The target was flavodoxin from Inconstantimicrobium porci.

Target sequence: MRCHMKKICIIYWSCGGAVETLAKEMKKTAESLGESVLMKNVQDAEMVDVSDAEVIVLGSPSMNDGMIEQYDMEPFVDNLKNLKNKDKQVILYGTCAFSEDDFLDVWEKRLTDYGFNVVGKIAIKDSGSEEEIRMCRNIIGENC

Starting nanobody, numbered sequentially along the chain: EVQLVESGGGLVQAGGSLRLSCVASGIDLGNHILAWYRQPPGNERDWVATIKPTGTRTADSVKGRFTVSRDNAKNTLYLQMNSLEPEDTATYYCWDLYYDIWGQGTLVTVSS

Predicted structure:
């Protein structure tokens, strides 16, 4: 028996950089809109956190080889293929490692192949500029 | 300069109605996501209603009594408040999500 479900779950990997800053901004935005939000560093996240939510936000920097963070985020994302209820909206974001970095497109295809509905992607190219912050607010607002 | 200015507050008897306005200058509200909040005396600011291009949402405490709408020609957000109760007494604020800006507030007092 659950008293409260979190509508939005934000799970990210960061060492105090732009990925974490934007996670905090998206949490603030969703709460301002009256939504319940769970925000966790991926090291603290569990599959039940995703299972209990309707909107899933995943954030990672792109590594130099164009992959998501490999020690914590990668195993978490791999385990999402086993989730039973995939009727969820997914938003992907993260910092690009280089010009033309398409890691979010690769990540989107992977999650789509798992059965998720990816509704948004935000590529951070300017270390969380004001415009990038506004884009994150808007995508959260549109999908709450 | 970007500003939001609320108006339409005042004293009203329980069961009455008010319409609040939020006029924007320096921005085009267009398709922005906009919201109304209220701050009861001595309490935290609470979400009341949101309007998006795709529709509206309203807090359970005011559902069926309050309606949010917009008039893009007047660059104005509205909150229609019906069947007012003393618990609705608060300063009401509008908020633009995209710019993360607030108006100054307009006081609504509902007497029994």
């Amino acid at each position: 028996m659950r008293c409260h479900m979190k509508k939005i779950c934000i799970i990210y990997w960061s060492c105090g950089g732009a990925v974490e800053t934007l996670a905090k901004e998206m949490k603030k935005t969703a709460e301002s809109l009256g939504e319940s939000v769970l925000m966790k560093n991926v090291q603290d996240a569990e599959m039940v956190d995703v299972s209990d939510a309707e909107v899933i936000v995943l954030g990672s920097p792109s590594m130099n080889d164009g992959m998501i963070e490999q020690y914590d985020m990668e195993p978490f994302v791999d385990n999402l293929k086993n989730l039973k209820n995939k009727d969820k909206q997914v938003i992907l974001y993260g910092t690009c490692a280089f010009s033309e970095d398409d890691f979010l497109d690769v990540w989107e295809k992977r999650l789509t192949d798992y059965g998720f509905n990816v509704v948004g992607k935000i590529a951070i190219k300017d270390s969380g500029s004001e415009e990038e912050i506004r884009m994150c607010r808007n995508i959260i607002g549109e999908n709450c | 300069e970007v500003q939001l200015v609320e108006s339409g507050g005042g004293l009203v008897q329980a069961g009455g109605s008010l319409r609040l306005s939020c006029v924007a200058s320096g921005i085009d509200l267009g398709n922005h996501i906009l919201a109304w909040y209220r701050q009861p005396p001595g309490n935290e600011r609470d979400w009341v209603a949101t309007i998006k291009p795709t529709g509206t949402r309203t807090a359970d405490s005011v559902k069926g009594r309050f309606t949010v709408s917009r008039d893009n020609a007047k660059n104005t957000l509205y909150l229609q408040m019906n069947s007012l109760e003393p618990e609705d007494t608060a300063t009401y604020y509008c908020w633009d999500l995209y710019y993360d800006i607030w108006g100054q507030g307009t006081l609504v007092t509902v007497s029994s």

Every structure and every effect on binding described here was computed, not measured.

## Trial 1: I33M

After I33M, the binder was predicted to hold the target far more loosely than the reference, the best design so far and here the starting nanobody. The binder's I33, in CDR1, had packed against target G141 and E142, but the methionine variant had no reliable docked position. Glycine lets a neighbor come close to the helix backbone, and a longer, more flexible side chain may have suited that spot poorly.

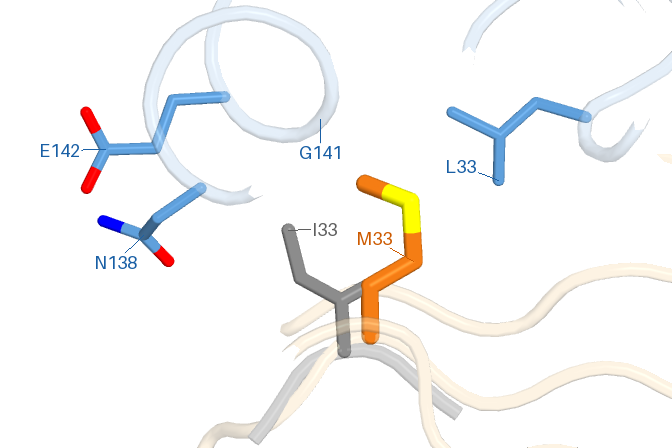
I33M near target L33, N138, G141 and E142, with the old side chain gray, the new one orange and target residues blue. Only one of the repeated predictions is pictured each time, with dashes for its possible hydrogen bonds; the discussion ignores those that don't recur across predictions.

## Trial 2: L97E

Modeling suggested that, upon L97E, the binder lost much of its affinity. L97, in CDR3, had rested against target T29, L33 and R137, and with glutamate the complex could not be placed with confidence. A nearby arginine might seem to invite an acid, but the cost of burying a charge beside the target's L33 probably outweighed any attraction.

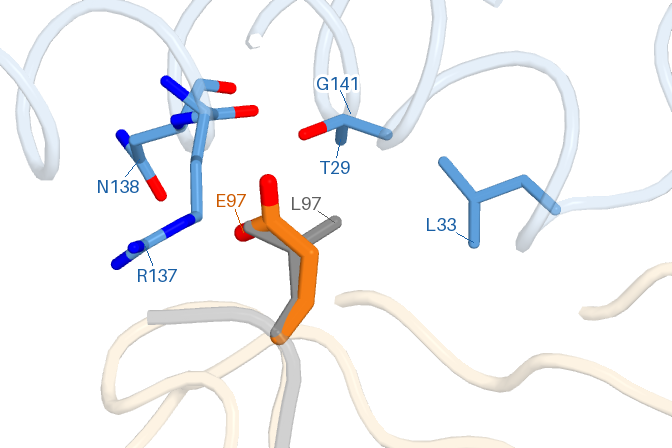
L97E, laid onto the earlier design's pose, with target T29, L33, R137, N138 and G141.

## Trial 3: I33T and Y98W

The I33T and Y98W variant's computed affinity sank far below that of the reference. The binder's Y98, in CDR3, had hydrogen-bonded to target E131, packed against R134 and N138, and made a backbone hydrogen bond to R137. No dependable binding arrangement emerged for the variant. Threonine offered less nonpolar surface to target G141 and E142, while tryptophan added bulk and removed the hydroxyl, so either swap could have been responsible.

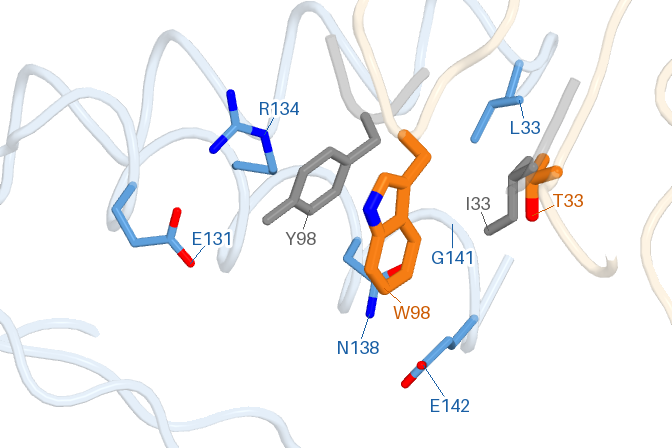
Y98W and I33T with target L33, E131, R134, N138, G141 and E142.

## Trial 4: K52T and Y99V

The K52T and Y99V variant was predicted to bind far less avidly than the reference. The binder's K52, in CDR2, had donated hydrogen bonds to the backbone of target G141 and C144, and Y99, in CDR3, had lain against target R134. Both replacements were shorter and may have fallen short of those partners. The variant's placement was too uncertain to separate their effects.

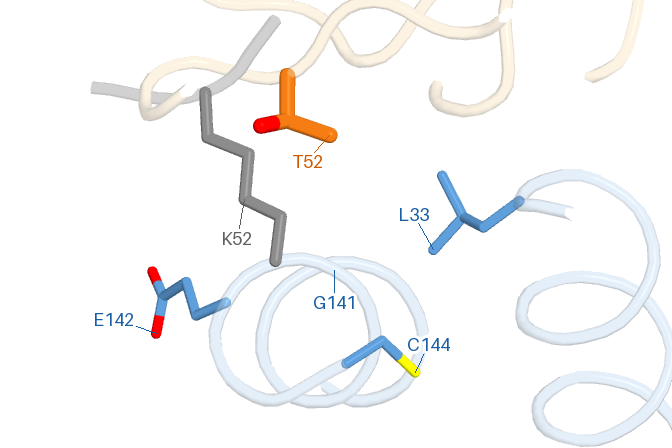
K52T with target L33, G141, E142 and C144.

## Trial 5: D28S

Swapped into the reference, D28S left predicted binding about the same. Neither aspartate nor serine at this CDR1 position made lasting contact with the target, so the charge apparently mattered little. The swap was not kept.

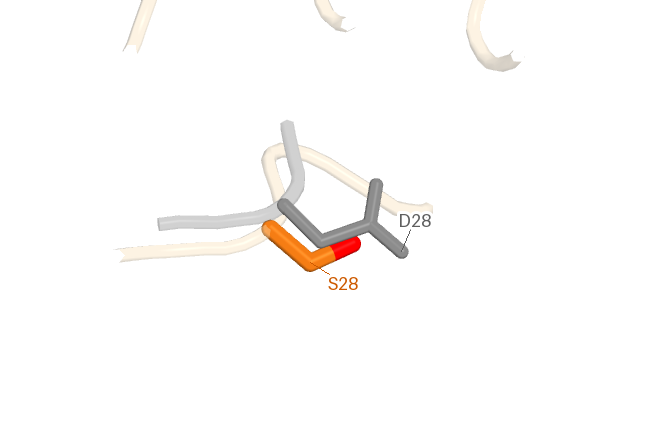
D28S, with no target residue close enough to be drawn.

## Trial 6: K52S

After K52S, the binder was expected to grip the target far more loosely than the reference. This time the lysine was replaced alone, and again no credible complex emerged. Backbone carbonyls at the end of a helix make good partners for a positively charged amine. Serine can also donate a hydrogen bond, but it probably lacked the reach and charge to engage target G141 and C144.

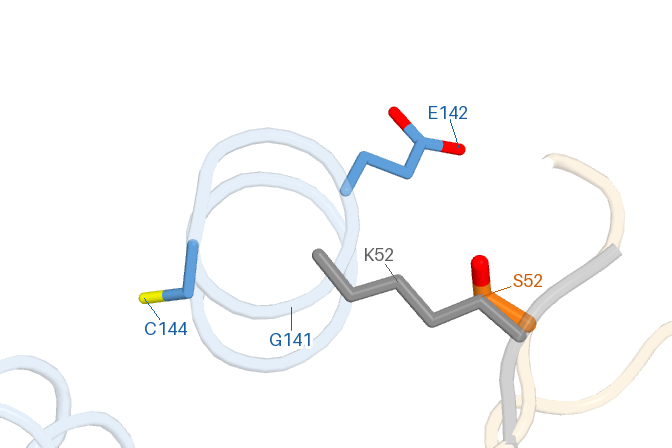
K52S with target G141, E142 and C144.

## Trial 7: K52Y and L97V

Modeling suggested that the binder lost affinity upon K52Y and L97V. Tyrosine only grazed target G141, giving up the lysine's hydrogen bonds, and valine only brushed target T29, L33 and R137. The binder's framework residue W47 picked up a contact with target M1, evidently too little to compensate. With both sites loosened together, this trial could not assign the loss to either swap.

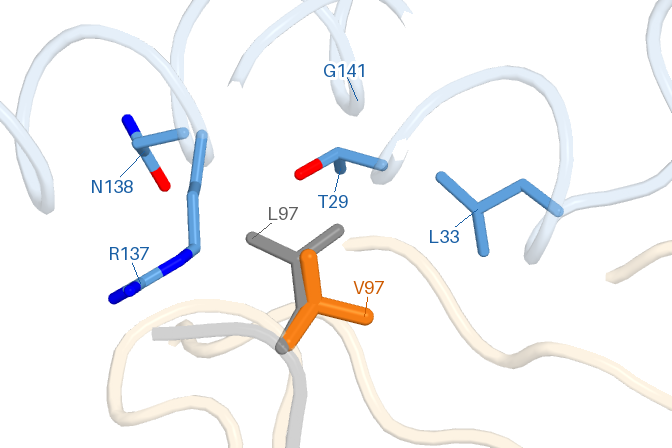
L97V with target T29, L33, R137, N138 and G141.

## Trial 8: L97D

The L97D variant's predicted affinity fell far below that of the reference. The leucine's packing against target T29, L33 and R137 gave way to a complex with no trustworthy geometry. Two acids of different length had now fared alike, which suggested that the trouble was negative charge in a largely nonpolar site.

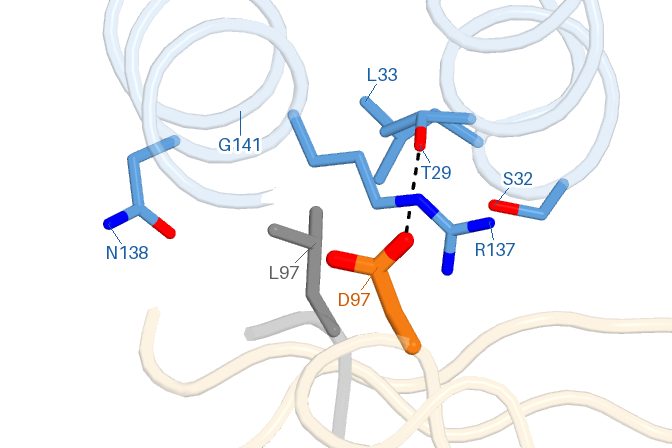
L97D with target T29, S32, L33, R137, N138 and G141.

## Trial 9: H32E and T54S

The H32E and T54S variant was predicted to bind more avidly than the reference, and it became the new reference. Neither position, in CDR1 and CDR2 respectively, touched the target steadily before or after. Elsewhere, the binder's K52 gained a hydrogen bond to the backbone of target E142, while its W95 lost contact with target S32. A small shift of the loops was possible, but the contacts did not clearly explain the gain or single out either swap.

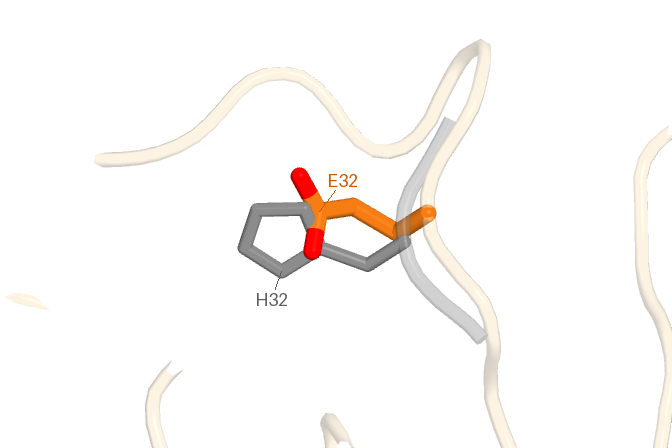
H32E, with no target residue close enough to be drawn.

## Trial 10: L97V

Introduced into the new reference, L97V boosted predicted binding and was carried forward. Valine gave up target T29 but kept the packing against L33 and R137 and a backbone hydrogen bond to R137. The binder's W95 regained target S32, although K52 lost its bond to target G141 and D100 came near the like-charged target E25.

The smaller side chain, still nonpolar, may have let CDR3 settle more comfortably. The result also cast suspicion on K52Y in trial 7, though the two trials began from different references.

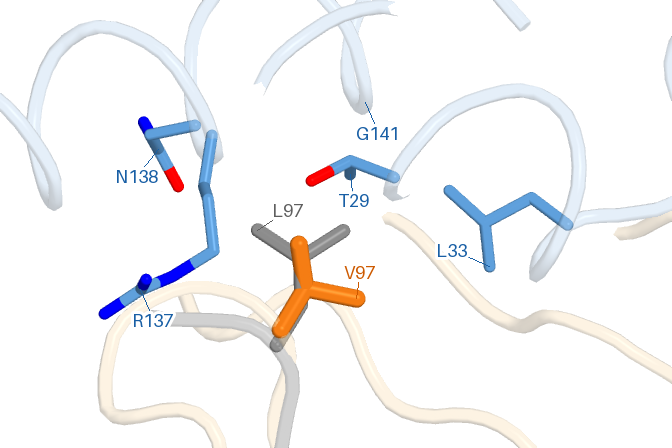
L97V with target T29, L33, R137, N138 and G141.

## Trial 11: Y99I

After Y99I, the binder was predicted to hold on far more loosely than the reference. Isoleucine packed against target R134 just as tyrosine had, so a lost partner did not explain the drop. The kind of contact may have mattered: an aromatic face can lie against arginine's flat, positively charged end, an attraction that a branched aliphatic side chain cannot supply.

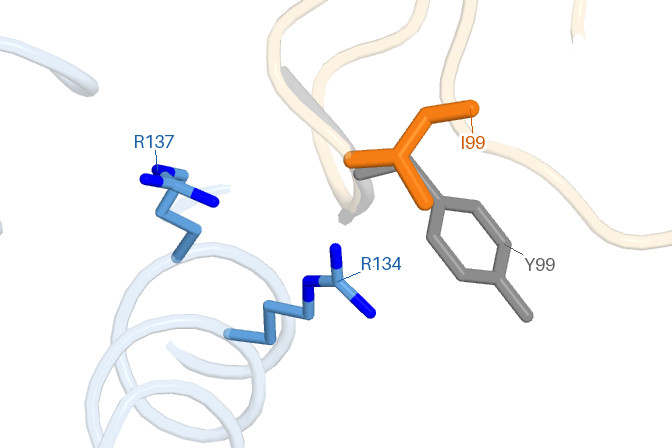
Y99I with target R134 and R137.

## Trial 12: W95F and Y99W

Modeling suggested that, upon W95F and Y99W, the binder gained affinity, and both swaps entered the reference. In CDR3, W95 had packed against target S32 and L33, whereas F95 made no steady contact. W99 stayed against target R134. The binder's T50 lost its contact with target L33, and D100 no longer sat close to target E25.

A broader ring against the arginine would fit the lesson of trial 11, and relief of charge repulsion may have helped too. Neither swap was tried alone, so the credit could not be divided.

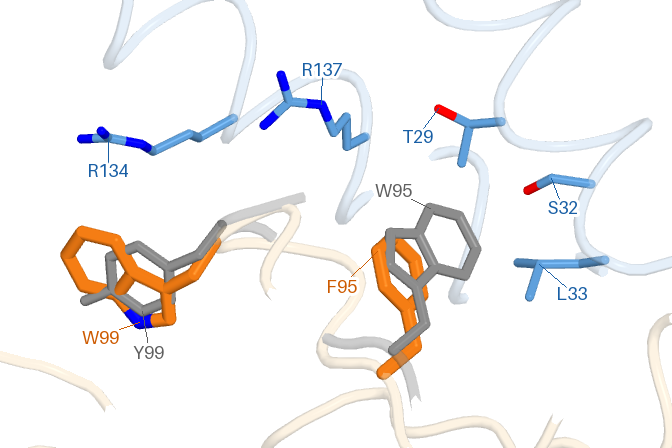
Y99W and W95F with target T29, S32, L33, R134 and R137.

## Trial 13: Y98R

The Y98R variant's modeled affinity stayed about level with that of the reference, and the swap was not kept. Like tyrosine, arginine packed against target R134 and N138 and made the backbone hydrogen bond to R137. By this stage Y98 no longer had its early bond to target E131. The position apparently did not require a ring, perhaps because a long side chain could cover similar ground.

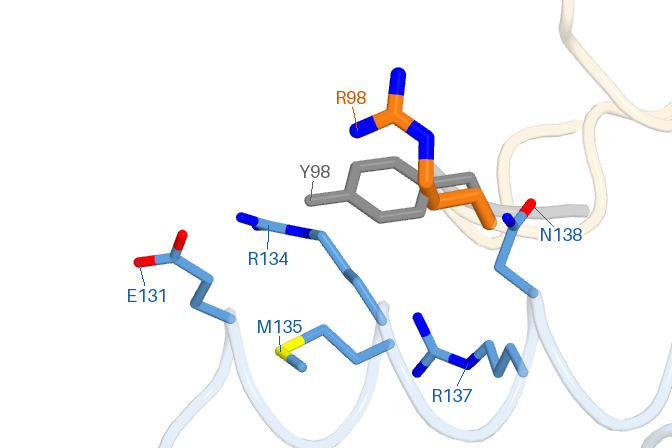
Y98R with target E131, R134, M135, R137 and N138.

## Trial 14: V97L and Y98F

The V97L and Y98F variant was expected to bind less avidly than the reference. Leucine reached target T29 again, packed against L33 and R137, and made a backbone hydrogen bond to R137, while phenylalanine kept the tyrosine's contacts. These added contacts did not account for a decline. Undoing the swap from trial 10 was a plausible cause, but the missing hydroxyl at position 98 could not be excluded.

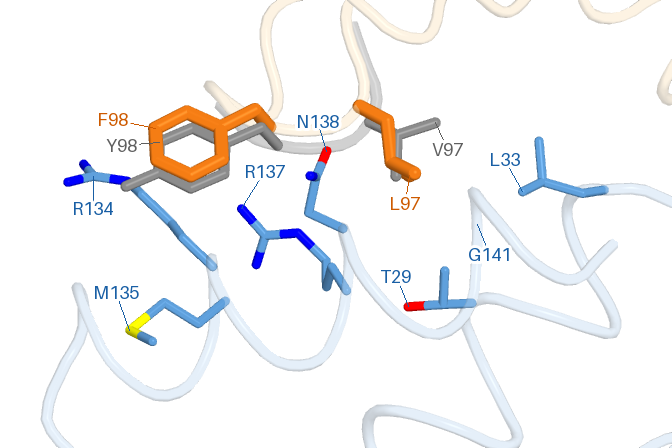
Y98F and V97L with target T29, L33, R134, M135, R137, N138 and G141.

## Trial 15: R57Q

Placed in the reference, R57Q severely impaired predicted binding. The binder's R57, in CDR2, had hydrogen-bonded to the backbone of target L33 and C144, and had packed against and formed a salt bridge with E35. Glutamine kept only the bond to C144. The binder's K52 regained its bond to target G141, but that did not make up the loss. Arginine's length, charge and multiple donors probably let it tie these target residues together.

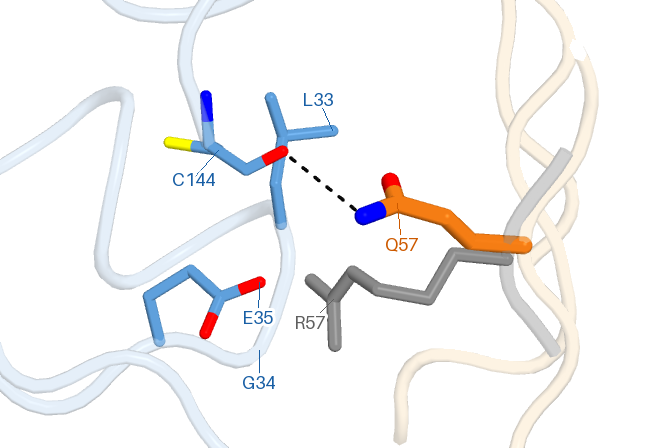
R57Q with target L33, G34, E35 and C144.

## What the predictions favored

The best design came from trial 12 and carried H32E, T54S, W95F, L97V and Y99W. It was predicted to bind far better than the starting nanobody, with a confidently modeled interface.

Final sequence: EVQLVESGGGLVQAGGSLRLSCVASGIDLGNEILAWYRQPPGNERDWVATIKPSGTRTADSVKGRFTVSRDNAKNTLYLQMNSLEPEDTATYYCFDVYWDIWGQGTLVTVSS

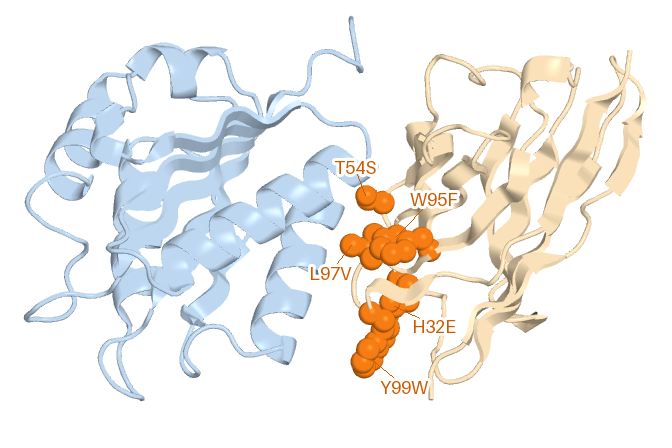
The whole final complex, with the target pale blue, the binder pale orange and the side chains that differ from the start as orange spheres.

The predictions favored long, positively charged donors in the binder's CDR2: K52 for the target backbone around E142, and R57 for E35 and the neighboring backbone. They favored compact nonpolar side chains at binder I33, against target N138, G141 and E142, and at V97, against target L33 and R137. An aromatic at binder position 99 suited target R134, while position 98 accepted tyrosine or arginine. The binder's Y37 and W47 held the target's S32 to G34 stretch, and D100 lay against R137, though none of the three was varied.

The swaps to avoid, by these predictions, were acids at binder position 97, methionine at 33, isoleucine at 99, and short or neutral replacements for K52 and R57.